# Editing an antibody Fv against CmtR

The target is the HTH-type transcriptional regulator CmtR from Citricoccus.

Target sequence: MLTIATRLDVMHRLGRAMADPTRSRILLSLLECPGYPAELARDLGLSRSNVSNHLTCLRDCGIVAVAPEGRRTRYAIADAHLTRALTALVEVTLAVDASAPCMDPGCSVPGCCDAAQAAS

Starting Fv, with heavy (HC) and light (LC) chains each numbered sequentially: VH: QVQLVQSGAEVKKPGSSVKVSCKASGYYGLAINMHWVRQAPGQGLEWMGIIFFSSGRAYYNQRFKGRVTITADESTSTAYMELSSLRSEDTAVYYCARFHLFLKDFQYWGQGTLVTVSS VL: DIVMTQTPLSLSVTPGQPASISCRSSQSLVDKYGMTFLHWYLQKPGQSPQLLIYKASLRASGVPDRFSGSGSGTDFTLKISRVEAEDVGVYYCMQSLQYPPTFGQGTKLEIK

Backbone model:
């Protein structure tokens, strides 16, 4: 039986995961097809160890599932509801002022205000 | 393996409309987007528009605004492109193609549908 | 719209010889994360376009290593180290940084 605390934990885990641009790109790739560390590293222009670290974070948060596939390791989004939610999320449009800082005093997301200050 | 299968060739008179279908199959997860690209005989490629399956929202190249309508049926993973008020210069092969969300390349293309507009 | 200009528009090449196609964009194709949105396609006679190179330099699955892409910003090059008969067709560059995605005019490659 799910509880309200469990629901909040899911939301917090997803928020922390998506705050990192690399993990967001990984999740977008996994909407298209199952992911393999070598191919993801090639597509992202990152080392295999860097990508593997991000995939480990996603797995440990319960966001992706891992399975052996011959000599390769296959990653996929762990839950069909999450797949549907991320699919809908990619269609969201935000009207933003790129020069406006994200200065929410309650914001604890790493890089939120830093990204806004650096981007413009 | 992903396959995009389009409806067959059509011959149309000026002033009429044509509706081309594109059914996606073999993809992992959900159908997400479908683009339409056309190619007049002996000419280059021209992007017409995109639809997102989940919302049904379509976005168009302004050069076709008012004449093109792109729709989708998520339950059958089928997109449709309708071009109205046909002119002879609309004679072309019409392709559907799927865009990668992150890489933004056209990884999969339909076989093309020839639409011939002649009086 | 971003304008894509290809040169040459036509190539006639002896089998086994190299070929080179240039593509220039009217503005930079690099986003704020340093990613380049320039792709190359081959349309063989009577076929749909097929992806050759994505992100300026990465070969698509199944593409022979005699195909290579290079360049950055606004100037890009597709090279074929040794042209084979199966390489005949029209080559297109495409930008996907901004909507609408736009293509170069095409470069027709023929065997001499």
């Amino acid at each position: 039986m799910l509880t309200i605390a469990t629901r909040l934990d899911v939301m917090h885990r997803l928020g922390r995961a998506m705050a990192d641009p690399t993990r967001s790109r990984i999740l977008l790739s996994l909407l298209e097809c199952p992911g393999y560390p070598a191919e993801l590293a090639r597509d992202l222009g990152l080392s295999r160890s860097n990508v593997s670290n991000h995939l480990t974070c996603l797995r440990d948060c319960g966001i992706v599932a891992v399975a052996p596939e011959g000599r390769r390791t296959r990653y996929a989004i762990a839950d069909a509801h999450l797949t549907r939610a991320l699919t809908a999320l990619v269609e969201v449009t935000l009207a933003v002022d790129a020069s406006a800082p994200c200065m929410d005093p309650g914001c604890s997301v790493p890089g939120c205000c830093d990204a806004a200050q650096a981007a413009s | 393996q992903v396959q995009l299968v389009q409806s067959g060739a059509e011959v149309k008179k000026p002033g009429s409309s044509v509706k081309v279908s594109c059914k996606a199959s073999g993809y992992y997860g959900l159908a997400i987007n479908m683009h339409w690209v056309r190619q007049a005989p002996g000419q280059g490629l021209e992007w017409m528009g995109i639809i997102f399956f989940s919302s049904g929202r379509a976005y168009y190249n302004q050069r076709f605004k008012g004449r093109v309508t792109i729709t989708a049926d998520e339950s059958t993973s089928t997109a449709y492109m309708e071009l109205s008020s046909l002119r002879s210069e609309d004679t072309a092969v019409y392709y559907c193609a799927r865009f990668h969300l992150f890489l933004k390349d056209f990884q999969y293309w339909g076989q093309g549908t020839l639409v011939t507009v002649s009086s | 719209d971003i304008v894509m200009t290809q040169t040459p528009l036509s190539l006639s090449v002896t089998p086994g010889q190299p070929a080179s196609i240039s593509c220039r964009s009217s503005q930079s194709l690099v986003d704020k994360y340093g990613m380049t949105f320039l792709h190359w396609y081959l349309q063989k006679p009577g076929q749909s376009p097929q992806l050759l190179i994505y992100k300026a330099s990465l070969r698509a699955s199944g593409v022979p290593d005699r195909f290579s892409g290079s360049g950055s910003g606004t100037d890009f090059t597709l090279k074929i180290s040794r042209v084979e008969a199966e390489d005949v067709g029209v080559y297109y560059c495409m930008q996907s940084l901004q909507y609408p995605p736009t293509f170069g005019q095409g470069t027709k490659l023929e065997i001499k």

Every structure and outcome here is a computed prediction, not a measurement.

## HC Tyr28Ile + HC Ser55Lys

What does this pair do to the strength of the complex?

Result: It weakens the predicted complex greatly. In the starting design, HC Tyr28 in CDR-H1 rests against target Glu32, Cys33 and Pro34, while HC Ser55 in CDR-H2 hydrogen-bonds to target Glu91. The mutant cannot be placed reliably, and neither edit can be singled out.

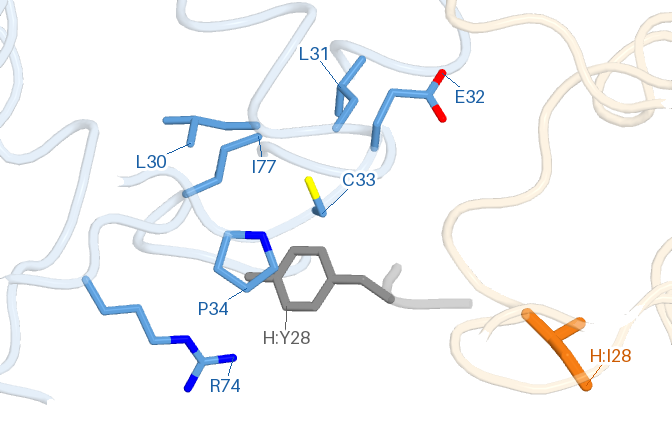
HC Tyr28Ile, overlaid on the earlier pose, with the old side chain gray, the new one orange and target residues, including Glu32, Cys33 and Pro34, blue. In every panel, a dashed line is a polar contact in that particular model; the description keeps to bonds found in a majority of the models.

## HC Ser55Trp

If the running best, still the starting design, acquires HC Ser55Trp, which way does binding move?

Result: Sharply downward, the prediction says. Serine bonds to target Glu91 through both backbone and hydroxyl. With tryptophan no dependable pose emerges, suggesting that this spot needs a small polar residue.

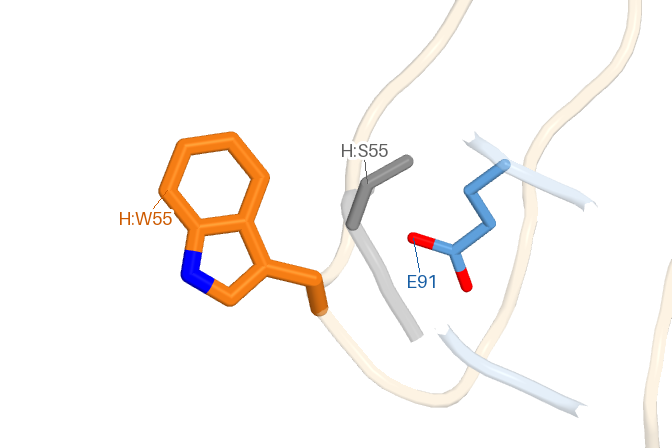
HC Ser55Trp beside target Glu91.

## HC Leu101Pro

Does this CDR-H3 edit improve binding?

Result: No, predicted binding is far worse. Leucine nestles against target Leu31, Glu32 and Val90, and its backbone hydrogen-bonds to that glutamate. The mutant's placement is uncertain, but proline lacks an amide hydrogen and restricts the backbone, which could disrupt this bond.

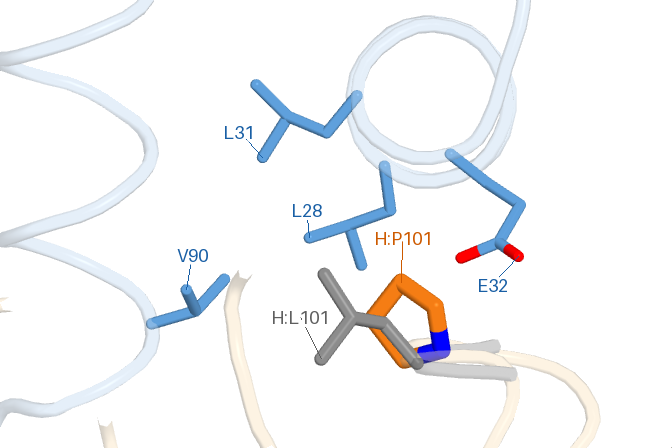
HC Leu101Pro with target Leu28, Leu31, Glu32 and Val90.

## HC Arg98Asn

What does HC Arg98Asn do to the complex?

Result: It weakens it, as modelled. This CDR-H3 arginine forms a salt bridge with target Glu32. The mutant yields no trustworthy pose, though a shorter, neutral asparagine presumably cannot replace that charge pairing.

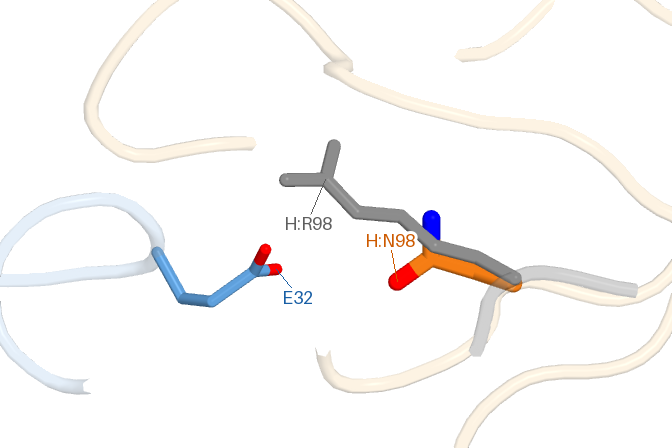
HC Arg98Asn beside target Glu32.

## HC Tyr28Ile + HC Phe52Arg

Suppose the running best takes both edits: where does binding go?

Result: Far downward, by prediction. HC Tyr28 covers target Glu32 through Pro34, and HC Phe52 in CDR-H2 lies against target Glu91. Arginine might seem a natural partner for glutamate, yet no convincing arrangement appears. Losing either ring could be responsible.

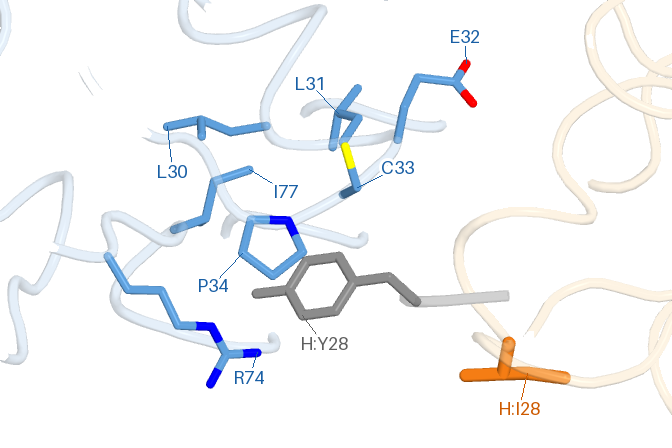
HC Tyr28Ile, overlaid on the earlier pose, near target Glu32, Cys33 and Pro34.

## HC Tyr59Glu + LC Leu58Gln

Do these edits improve binding?

Result: No, they are predicted to be roughly neutral and are not kept. In CDR-H2, HC Tyr59 only grazes target Thr93, and glutamate makes no lasting contact. In CDR-L2, LC Leu58 leans on target Arg42, which glutamine merely brushes. A new hydrogen bond from HC Arg57 to the backbone of target Glu91 may offset these losses.

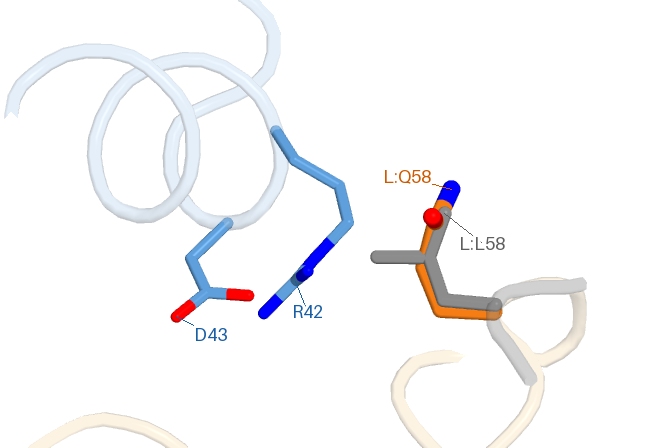
LC Leu58Gln near target Arg42 and Asp43.

## HC Phe52Tyr

What does adding this hydroxyl do to the strength of the complex?

Result: It strengthens the predicted complex, and the mutant becomes the running best. Tyrosine lies against target Glu91 as phenylalanine does, while HC Ile32 gains contact with target Thr87. The hydroxyl shows no hydrogen bond to the target, so the benefit may be indirect.

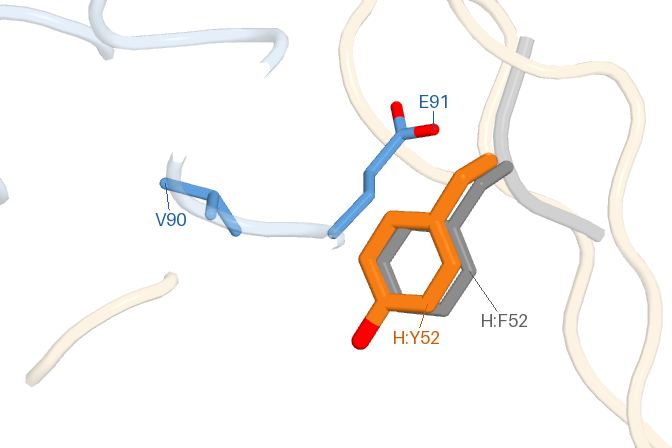
HC Phe52Tyr beside target Val90 and Glu91.

## HC Phe99Met + LC Arg59Glu

If the running best acquires this pair, which way does binding move?

Result: Upward, as computed, and both edits carry forward. At HC position 99 in CDR-H3, either residue only skims target Glu32. LC Arg59 in CDR-L2 has no stable contact in the preceding design, whereas glutamate hydrogen-bonds through its backbone to target Arg42. Removing a positive charge near that arginine may help, but the edits' effects cannot be separated.

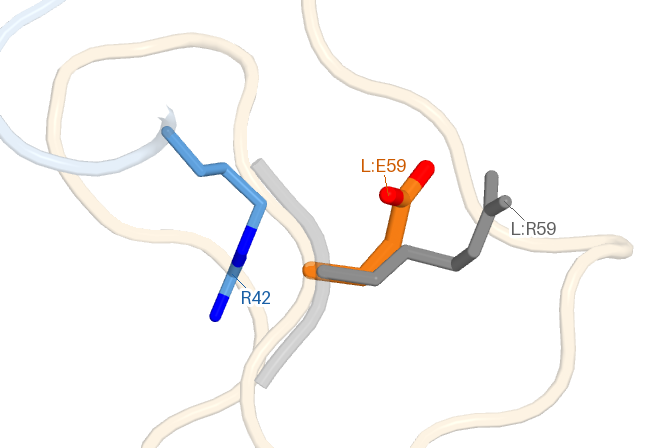
LC Arg59Glu beside target Arg42.

## LC Tyr54His

Does this framework edit improve binding?

Result: No, expected binding is much worse. LC Tyr54 hydrogen-bonds to Arg42 and Asp43 on a target helix and presses against the aspartate. The mutant has no reliable pose; perhaps histidine is too short to reach both partners.

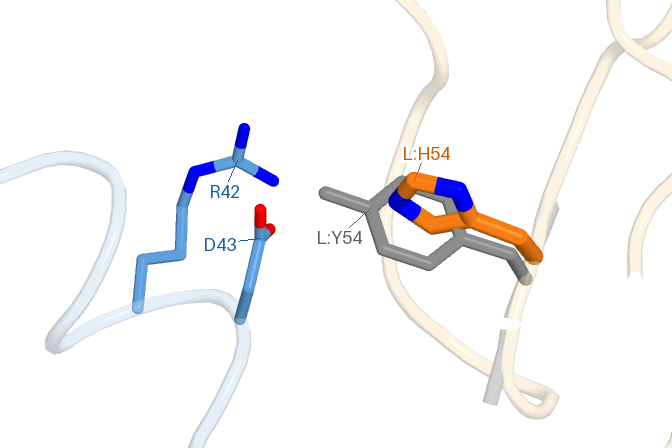
LC Tyr54His with target Arg42 and Asp43.

## HC Tyr28Thr

What does HC Tyr28Thr do to the complex?

Result: It weakens the modelled complex. Threonine scarcely reaches target Glu32, Cys33 and Pro34, where a helix gives way to a loop. Tyrosine's broad ring probably covers this surface better. Elsewhere, HC Phe102 trades contact with target Asp43 for target Ser29.

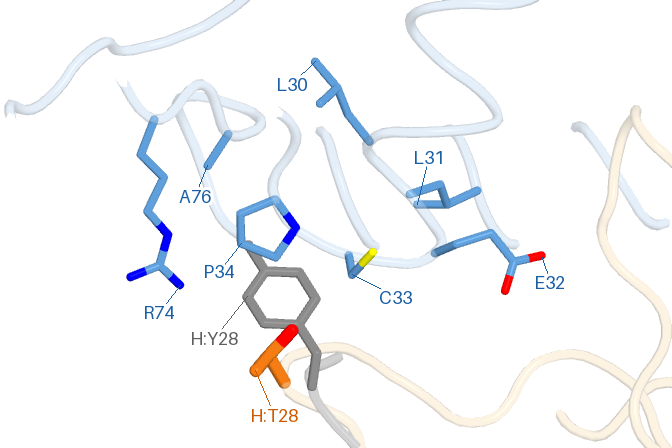
HC Tyr28Thr near target Glu32, Cys33 and Pro34.

## HC Phe102Leu

Imagine this CDR-H3 edit in the running best: where does binding go?

Result: Strongly upward in the prediction, giving a new running best. Phenylalanine contacts target Arg25, Leu28, Asp43 and Leu44; leucine keeps only Arg25 and Leu44, and HC Leu101 loses target Val90. These losses do not explain the gain, though a smaller hydrophobic side chain may fit between the helical residues with less strain.

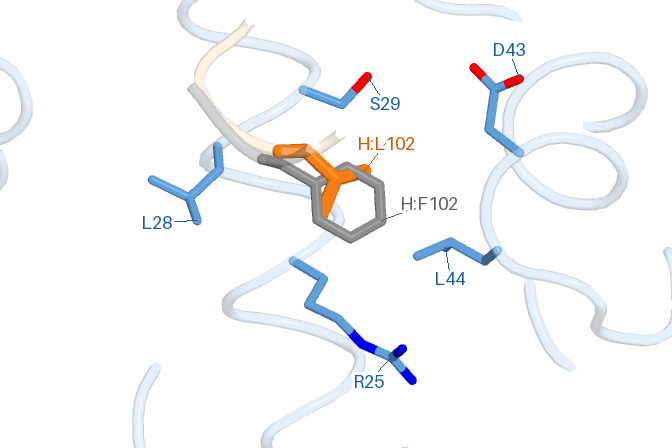
HC Phe102Leu among target Arg25, Leu28, Asp43 and Leu44.

## LC Tyr54Glu

Does glutamate here improve binding?

Result: No, it makes predicted binding worse. Tyrosine's hydrogen bonds give way to a salt bridge with target Arg42, but the new negative charge sits close to target Asp43. Repulsion plausibly outweighs the attraction, whereas neutral tyrosine suits both neighbours. HC Arg57 also loses its hydrogen bond to target Thr93.

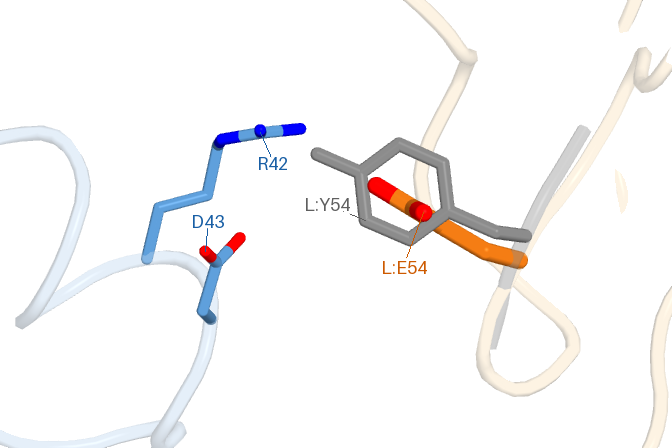
LC Tyr54Glu with target Arg42 and Asp43.

## LC Glu59Tyr

What does LC Glu59Tyr do to the strength of the complex?

Result: Nothing notable is predicted, so glutamate stays. Tyrosine gives up the backbone hydrogen bond to target Arg42 and finds no persistent partner. That suggests neither this bond nor the negative charge is essential.

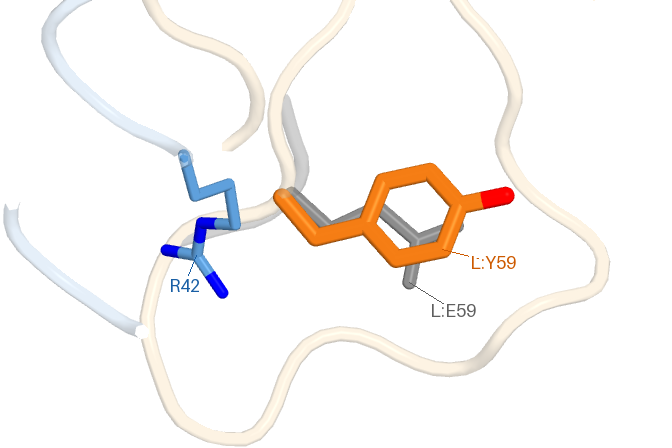
LC Glu59Tyr beside target Arg42.

## HC Tyr28Thr + HC Leu101Pro

If the running best takes these together, which way does binding move?

Result: Downward, by prediction. HC Tyr28 rests on target Cys33 and Pro34, while threonine just grazes the latter. HC Pro101 keeps leucine's contact with target Leu28 and Glu32, but loses target Leu31 and the backbone hydrogen bond. Its CDR-H3 neighbours gain contacts around target Leu28 and Ser29, while HC Leu30 loses target Thr87 and HC Arg57 loses target Thr93. The gains apparently fail to compensate.

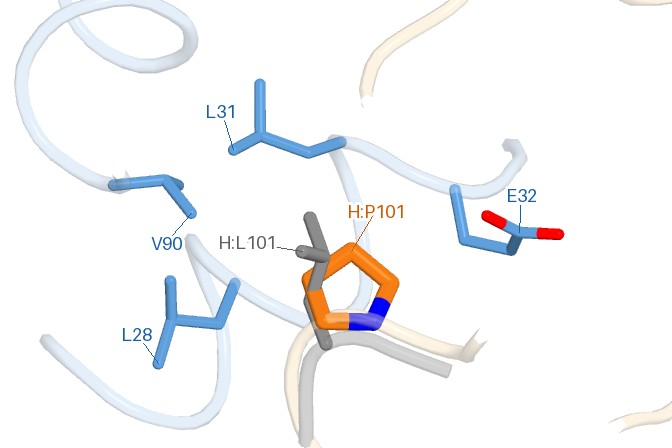
HC Leu101Pro among target Leu28, Leu31, Glu32 and Val90.

## HC Tyr59Leu

Does HC Tyr59Leu improve binding?

Result: No, it is computed to be roughly neutral, and tyrosine stays. In the running best, tyrosine hydrogen-bonds to Thr93 in a target loop, while leucine makes no consistent contact. That bond seems to contribute little.

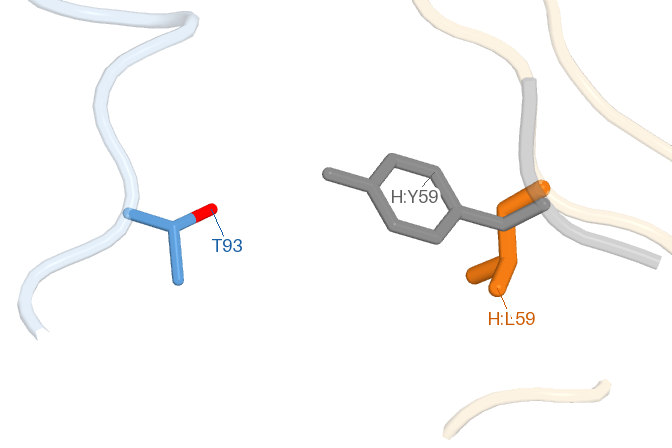
HC Tyr59Leu near target Thr93.

## What does CmtR want from a binder?

The overall best carries HC Phe52Tyr + HC Phe99Met + HC Phe102Leu + LC Arg59Glu. Its predicted binding is far better than the start's, with moderate confidence in the modelled interface.

Final sequence: VH: QVQLVQSGAEVKKPGSSVKVSCKASGYYGLAINMHWVRQAPGQGLEWMGIIYFSSGRAYYNQRFKGRVTITADESTSTAYMELSSLRSEDTAVYYCARMHLLLKDFQYWGQGTLVTVSS VL: DIVMTQTPLSLSVTPGQPASISCRSSQSLVDKYGMTFLHWYLQKPGQSPQLLIYKASLEASGVPDRFSGSGSGTDFTLKISRVEAEDVGVYYCMQSLQYPPTFGQGTKLEIK

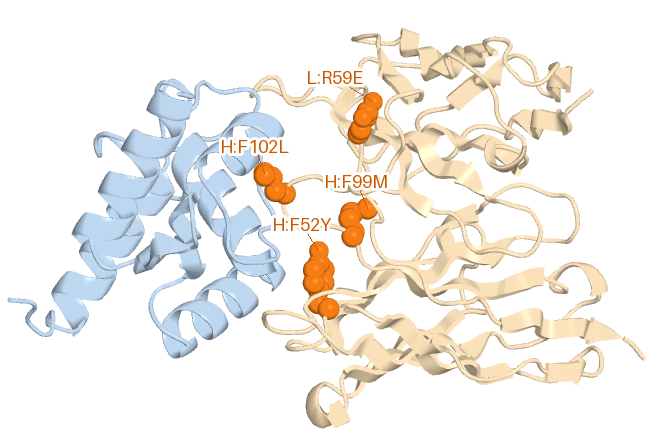
The whole final complex, with the target pale blue, the binder pale orange and side chains that differ from the start as orange spheres.

Around target Glu32, the predictions favor a broad ring at HC 28, a salt-bridging arginine at HC 98, and leucine with its backbone free to bond at HC 101. At target Glu91, they favor tyrosine at HC 52 and small, polar serine at HC 55. Leucine is preferred to phenylalanine at HC 102, against target Arg25 and Leu44, and tyrosine at LC 54 serves both target Arg42 and Asp43.

Position 59 on either chain appears tolerant. The predictions argue against proline at HC 101, bulk at HC 55, shorter side chains at HC 28 or HC 98, and histidine or a negative charge at LC 54.